# Designing a minibinder against TLP18.3, Psb32 and MOLO-1 founding protein of phosphatase

The target is the TLP18.3, Psb32 and MOLO-1 founding protein of phosphatase from Propionibacteriales.

Target sequence: MLAGDDLTPADAKRLRRAVEIAEEASGLRFALYLGGAEDDARADALRLHGSLEDAASTVLVLCDPDLRVLEIVTGTTARRALSDRDCALAAASMRSSFVAGDIVGGLSHGITQMGEAARRPTTLHARTEDD

Starting binder sequence: MSLDEELERLLERAREILEEERRRGRRRYFRASDGLQRLLIALYYAFRADPELRRGRDPENFRIIRYLYERRHPGLSEEEIDRRARRFLEAVER

Structure prediction before any mutation:
Amino acid sequence: MLAGDDLTPADAKRLRRAVEIAEEASGLRFALYLGGAEDDARADALRLHGSLEDAASTVLVLCDPDLRVLEIVTGTTARRALSDRDCALAAASMRSSFVAGDIVGGLSHGITQMGEAARRPTTLHARTEDD
Amino acid sequence: MSLDEELERLLERAREILEEERRRGRRRYFRASDGLQRLLIALYYAFRADPELRRGRDPENFRIIRYLYERRHPGLSEEEIDRRARRFLEAVER
Repeated sequence: MLAGDDLTPADAKRLRRAVEIAEEASGLRFALYLGGAEDDARADALRLHGSLEDAASTVLVLCDPDLRVLEIVTGTTARRALSDRDCALAAASMRSSFVAGDIVGGLSHGITQMGEAARRPTTLHARTEDD
Repeated sequence: MSLDEELERLLERAREILEEERRRGRRRYFRASDGLQRLLIALYYAFRADPELRRGRDPENFRIIRYLYERRHPGLSEEEIDRRARRFLEAVER
């Protein structure tokens, strides 16, 4: 399973929606790469993350199911809202779904889980006073 | 050749490289909400998959990547465009 050409339109839509939901909830950027990773997958994820526009506010999820790779890289601004523990919990959840054979579902849920963990505060000001 | 034509040729070559990788079983799906980020991911992996796109072409690639940023972010300063293009190509080289 993998790659854009190998995904059903429904699966591609699910992944797109997960990214959109996570970005809306958190105010961060999310980038997903699903497919062949280079040998040192952590180094590959770090290089790719560093090449992205607005990397400081971006969470990259790099996944290669064939090589059993899952890397999550957070930029410096993103780390203020999404802790290493948040990422580890999402990764564990995703890996559990991968073992069950559900790559797209695992990625979708893990991405939205991270967006919720990094949820920016609602606009909570004296709206009642402005009143 | 205009920078528009050079950019389009680079993007077409990147597409060909990624398609060749796909036919060889190296499938790739990438998603970001920003179209520029999606192009950068595609170019990143194309450059890494085919070093001939990079060898001996640093000045040409720098001009083309700068032009990509200029087209997609016309409000950025020349200095910021330079920094982003340089950062991208350095990441590719690592």

All structures and binding effects here are computed rather than measured, so they may be mistaken.

## Step 1: Tyr29 to Phe

What happens when binder Tyr29, on the strand, becomes Phe? Predicted binding is reduced, so the starting design remains the reference, the best so far. Phe keeps the backbone hydrogen bond with target Leu34 and still lies against Leu7 and Leu15, but trades Gly4 for Ala12. The hydroxyl may help position the ring.

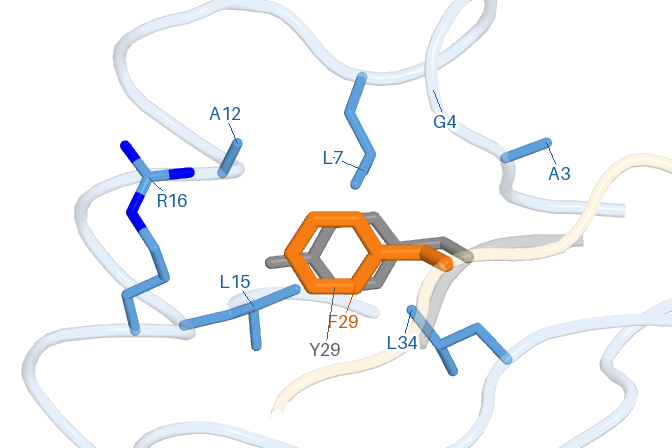
Tyr29 to Phe near target Leu7, Leu15 and Leu34, with the old side chain gray, the new orange and target residues blue. Only one of the repeated predictions is pictured each time, with dashes for its possible hydrogen bonds; only those that persist from model to model count as bonds in the text.

## Step 2: His73 to Asn and Arg94 to Glu

How do the binder loop substitutions His73 to Asn and Arg94 to Glu fare together? The pair is predicted to boost binding and becomes the reference. Asn73 retains the hydrogen bond to target Glu53, while Glu94 puts a negative charge beside target Arg47, plausibly easing repulsion. Binder Tyr69 and Arg87 gain hydrogen bonds to the target backbone at Ser51 and Gly50. Neither substitution can be credited alone.

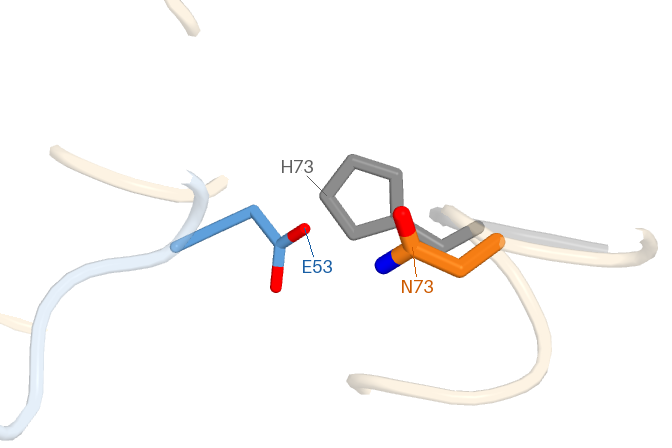
His73 to Asn beside target Glu53.

## Step 3: Tyr45 to Gln and Arg48 to Glu

What follows from Tyr45 to Gln with Arg48 to Glu in the binder's second helix? The variant is predicted to bind far worse and cannot be placed reliably on the target. In the reference, Tyr45 touches target Tyr33 and Leu48 and hydrogen-bonds to Asp44, while Arg48 forms a salt bridge with target Glu38. Losing the ring, reversing the charge or both could be responsible.

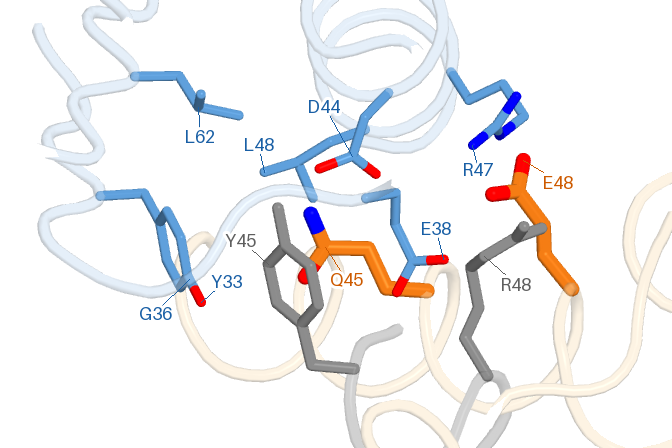
Tyr45 to Gln and Arg48 to Glu, overlaid on the reference pose near target Tyr33, Glu38 and Asp44.

## Step 4: Ser33 to Ala

What if the binder's loop residue Ser33 becomes Ala? Predicted binding is greatly reduced, and no dependable complex emerges. Ala lacks the hydroxyl that hydrogen-bonds to target Glu23, a link that may anchor this loop.

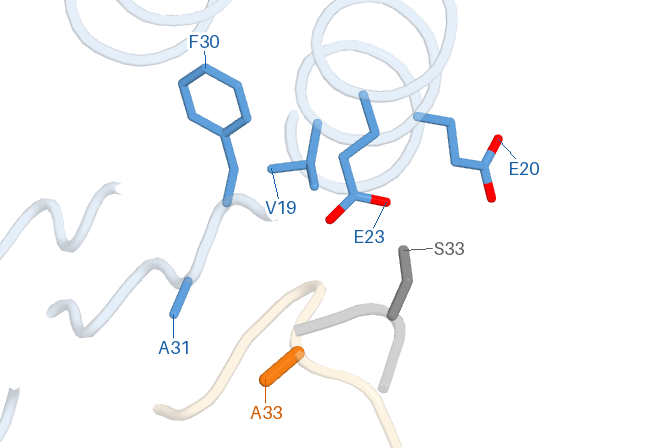
Ser33 to Ala near target Glu23.

## Step 5: Ala32 to Ile and Gln37 to Asp

How does the binder respond to Ala32 to Ile plus Gln37 to Asp? It is predicted to bind much worse, with its placement uncertain. In the reference, loop residue Ala32 rests against target Ala31, and Gln37, in the second helix, contacts target Leu52, Glu53 and Thr58. This step cannot separate their effects.

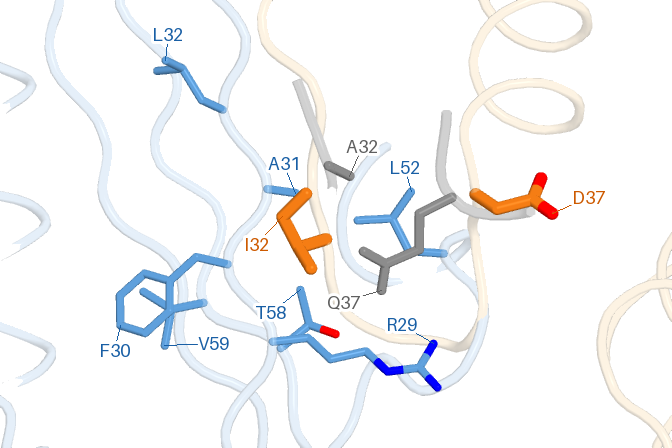
Ala32 to Ile and Gln37 to Asp, overlaid on the reference pose near target Ala31, Leu52 and Thr58.

## Step 6: Ala32 to Ile

What does binder Ala32 to Ile do alone? It is predicted to diminish binding sharply, again without a reliable bound arrangement. The space beside target Ala31 probably fits a methyl group but not a larger, branched side chain.

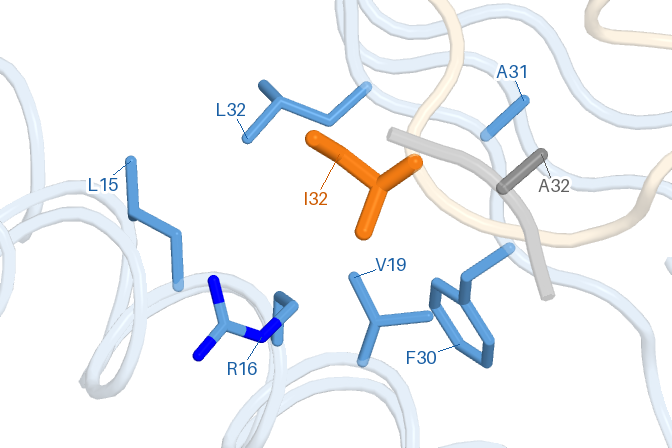
Ala32 to Ile, overlaid on the reference pose near target Phe30 and Ala31.

## Step 7: Arg31 to Lys

Does changing Arg31 to Lys on the binder's strand matter? Predicted binding is greatly reduced. Arg31 lies against target Arg16 despite their like charges and forms a backbone hydrogen bond with target Leu32. Lys only grazes Leu32, and binder Arg27 loses its salt bridge with target Asp6. Positive charge alone seems insufficient.

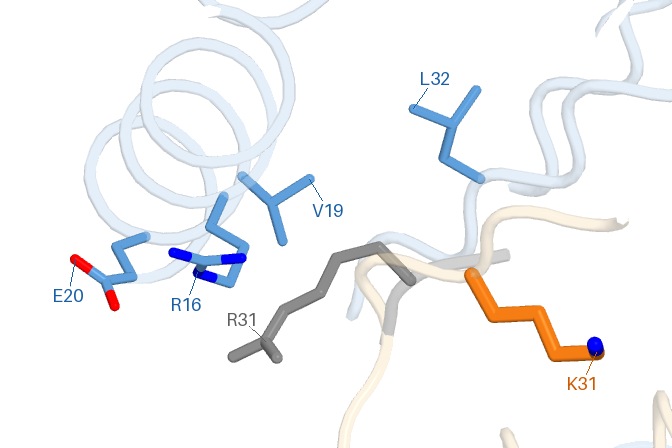
Arg31 to Lys near target Arg16 and Leu32.

## Step 8: Tyr29 to Arg

How does binder Tyr29 to Arg fare? The variant is predicted to bind far worse, with no clear position on the target. Tyr sits among target Leu7, Leu15, Leu32 and Leu34, a nonpolar patch that probably disfavors a charged side chain.

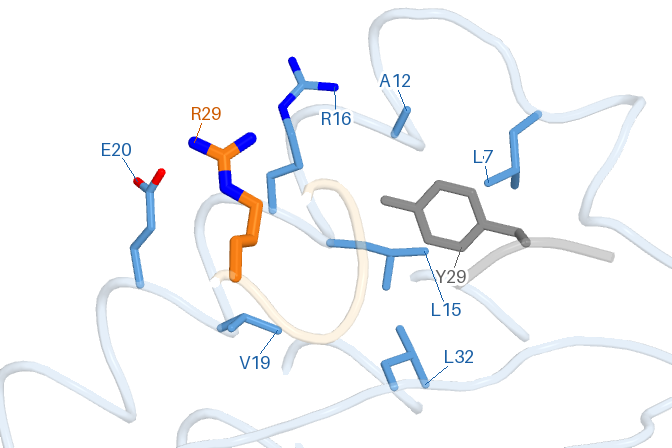
Tyr29 to Arg, overlaid on the reference pose near target Leu7, Leu15 and Leu32.

## Step 9: Tyr29 to Leu

And if binder Tyr29 becomes Leu? Predicted binding is again much reduced. Leu merely brushes the target, losing the backbone hydrogen bond with Leu34, and binder Arg28, Arg31 and Ala32 also lose contacts. Given the milder loss with Phe, the site appears to favor an aromatic ring.

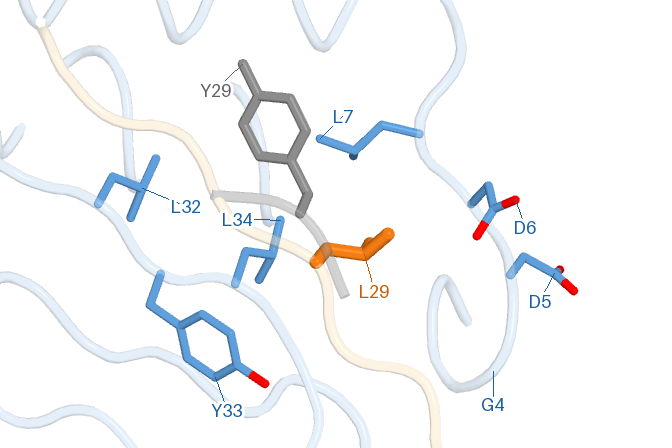
Tyr29 to Leu near target Leu7, Tyr33 and Leu34.

## Step 10: Ser33 to Tyr

What is the effect of binder Ser33 to Tyr? It is predicted to diminish binding greatly, leaving the complex ill defined. Tyr has a hydroxyl, but its long ring probably cannot reproduce serine's hydrogen bond to target Glu23.

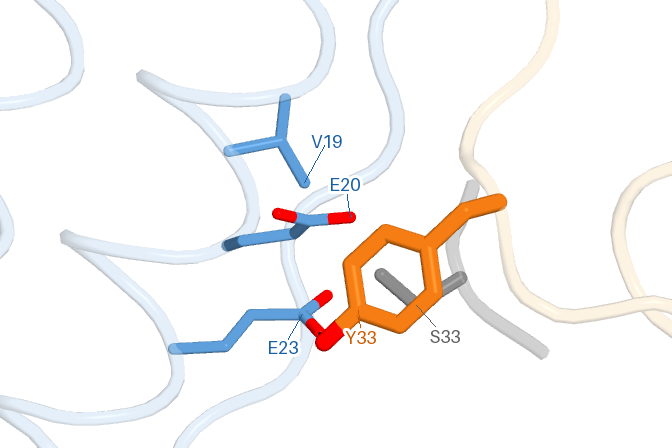
Ser33 to Tyr near target Val19, Glu20 and Glu23.

## Step 11: Gln37 to Asp

What does binder Gln37 to Asp do alone? Predicted binding is greatly improved, making this the reference. Asp gives up the hydrogen bond to target Thr58, keeps contact with Leu52 and the Glu53 backbone, and gains a salt bridge with Arg29, which may explain the benefit. Binder Arg84 also gains a hydrogen bond to the target's Glu53 backbone. Ile32 evidently masked this gain in step 5.

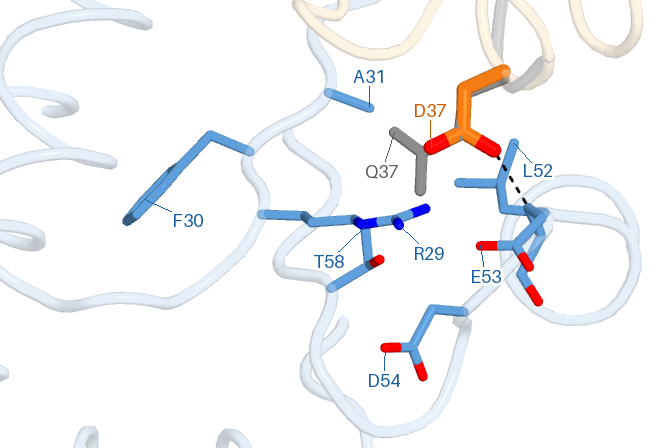
Gln37 to Asp near target Arg29, Leu52 and Glu53.

## Step 12: Leu36 to Gln

What if Leu36, in the binder's second helix, becomes Gln? The design is predicted to bind much worse. Both side chains touch target Glu53, so the local contacts do not explain the drop. Farther away, contacts shift, and binder Arg22 loses a salt bridge with target Asp6.

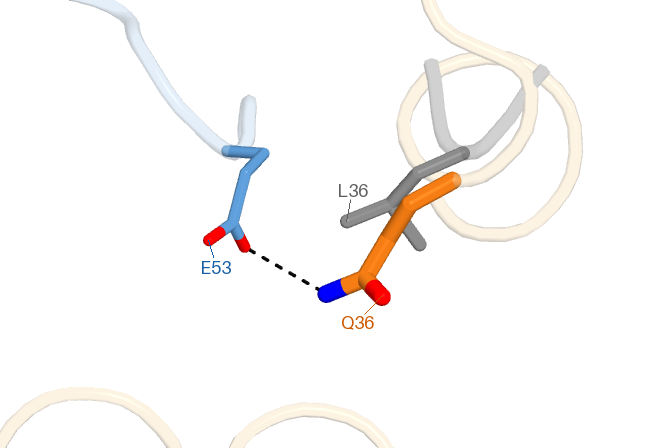
Leu36 to Gln beside target Glu53.

## Step 13: Tyr45 to Arg

How does binder Tyr45 to Arg compare with the reference? Predicted binding is sharply reduced, and the binder has no trustworthy placement. Arg could in principle pair with target Asp44, but probably cannot replace the ring's fit against target Tyr33 and Leu48.

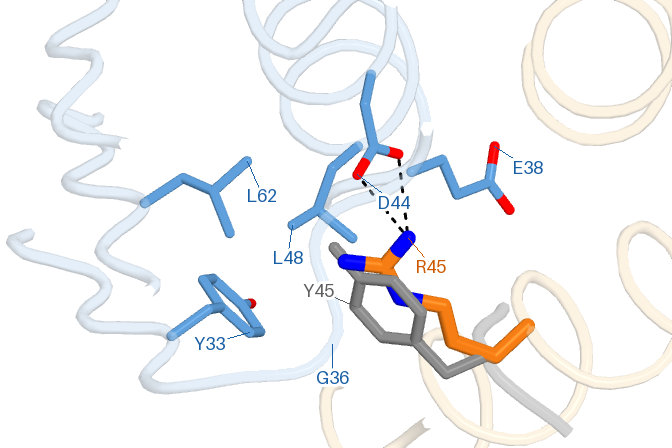
Tyr45 to Arg near target Tyr33, Asp44 and Leu48.

## Step 14: Asp34 to Ser

What happens when the binder's loop residue Asp34 becomes Ser? The substitution is predicted to boost binding and joins the reference. Asp forms a salt bridge with target Arg29 but sits near the negative Glu53, whereas Ser hydrogen-bonds to that glutamate. Relieving the repulsion may outweigh losing both the bridge and binder Asn73's bond to target Glu53, although binder Asp37 now lies near that same charge.

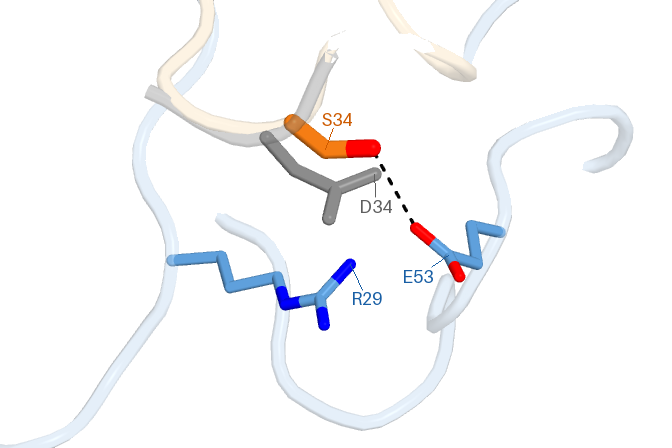
Asp34 to Ser near target Arg29 and Glu53.

## Step 15: Tyr44 to Gln

What comes of Tyr44 to Gln in the binder's second helix? The variant is predicted to bind far worse, and its bound orientation is unclear. Tyr hydrogen-bonds to target Asp44 and Arg47 and lies against both and Leu48. Gln likely lacks the reach and flat surface for this.

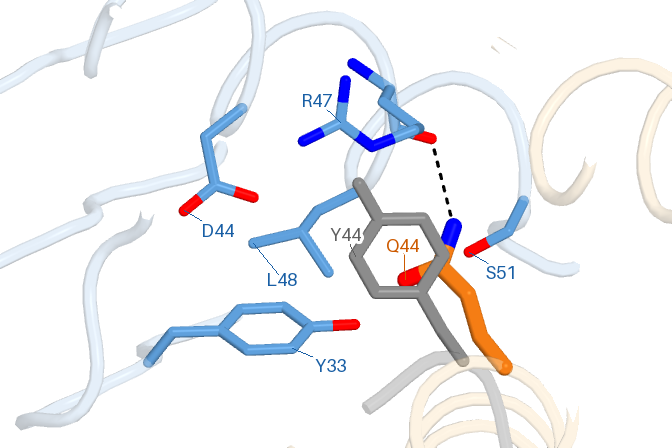
Tyr44 to Gln near target Asp44, Arg47 and Leu48.

## Step 16: Ser34 to Asp and Tyr69 to Leu

How do binder Ser34 to Asp and Tyr69 to Leu fare together? Predicted binding is greatly reduced, with no reliable complex. Asp34 undoes step 14, and Leu69, in the third helix, cannot make tyrosine's hydrogen bond to the target's Ser51 backbone. Only Leu69 distinguishes this variant from the step 11 reference, suggesting that it causes much of the loss.

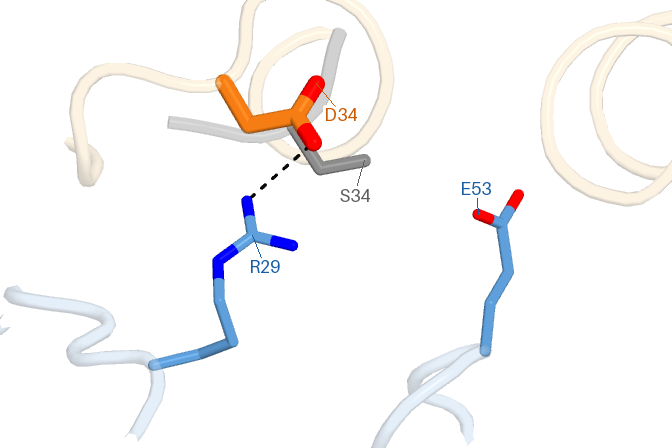
Ser34 to Asp near target Arg29 and Glu53.

## The design with His73 to Asn, Arg94 to Glu, Gln37 to Asp and Asp34 to Ser

The step 14 reference is the best overall and is predicted to bind far better than the starting design.

Final binder sequence: MSLDEELERLLERAREILEEERRRGRRRYFRASSGLDRLLIALYYAFRADPELRRGRDPENFRIIRYLYERRNPGLSEEEIDRRARRFLEAVEE

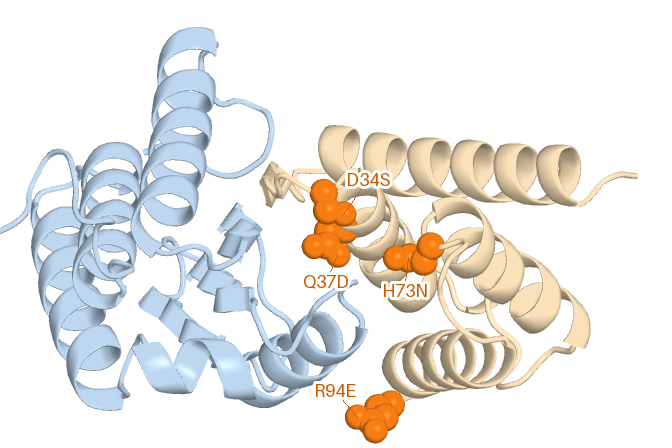
The final complex, with the target pale blue, the binder pale orange and side chains that differ from the start as orange spheres.

## What this target wants from a binder

The predictions favor a binder strand that pairs with the target backbone at Leu32 and Leu34, carrying Tyr29 for the leucine patch and Arg rather than Lys at 31. The following loop does best with small residues: Ala32, Ser33 for target Glu23, and neutral Ser34 for target Glu53.

In the binder's second helix, they favor Leu36 and Asp37, although the latter's salt bridge with target Arg29 is absent from the final model. Binder Tyr44 and Tyr45 supply rings and hydrogen bonds around target Asp44 and Leu48, and binder Tyr69 reaches the target backbone. Binder Asn73 and Glu94 are supported only as a pair.

The substitutions to avoid, on these predictions, add bulk at binder position 32 or 33, remove the Ser33 hydroxyl, put Gln at 36 or replace the interface tyrosines.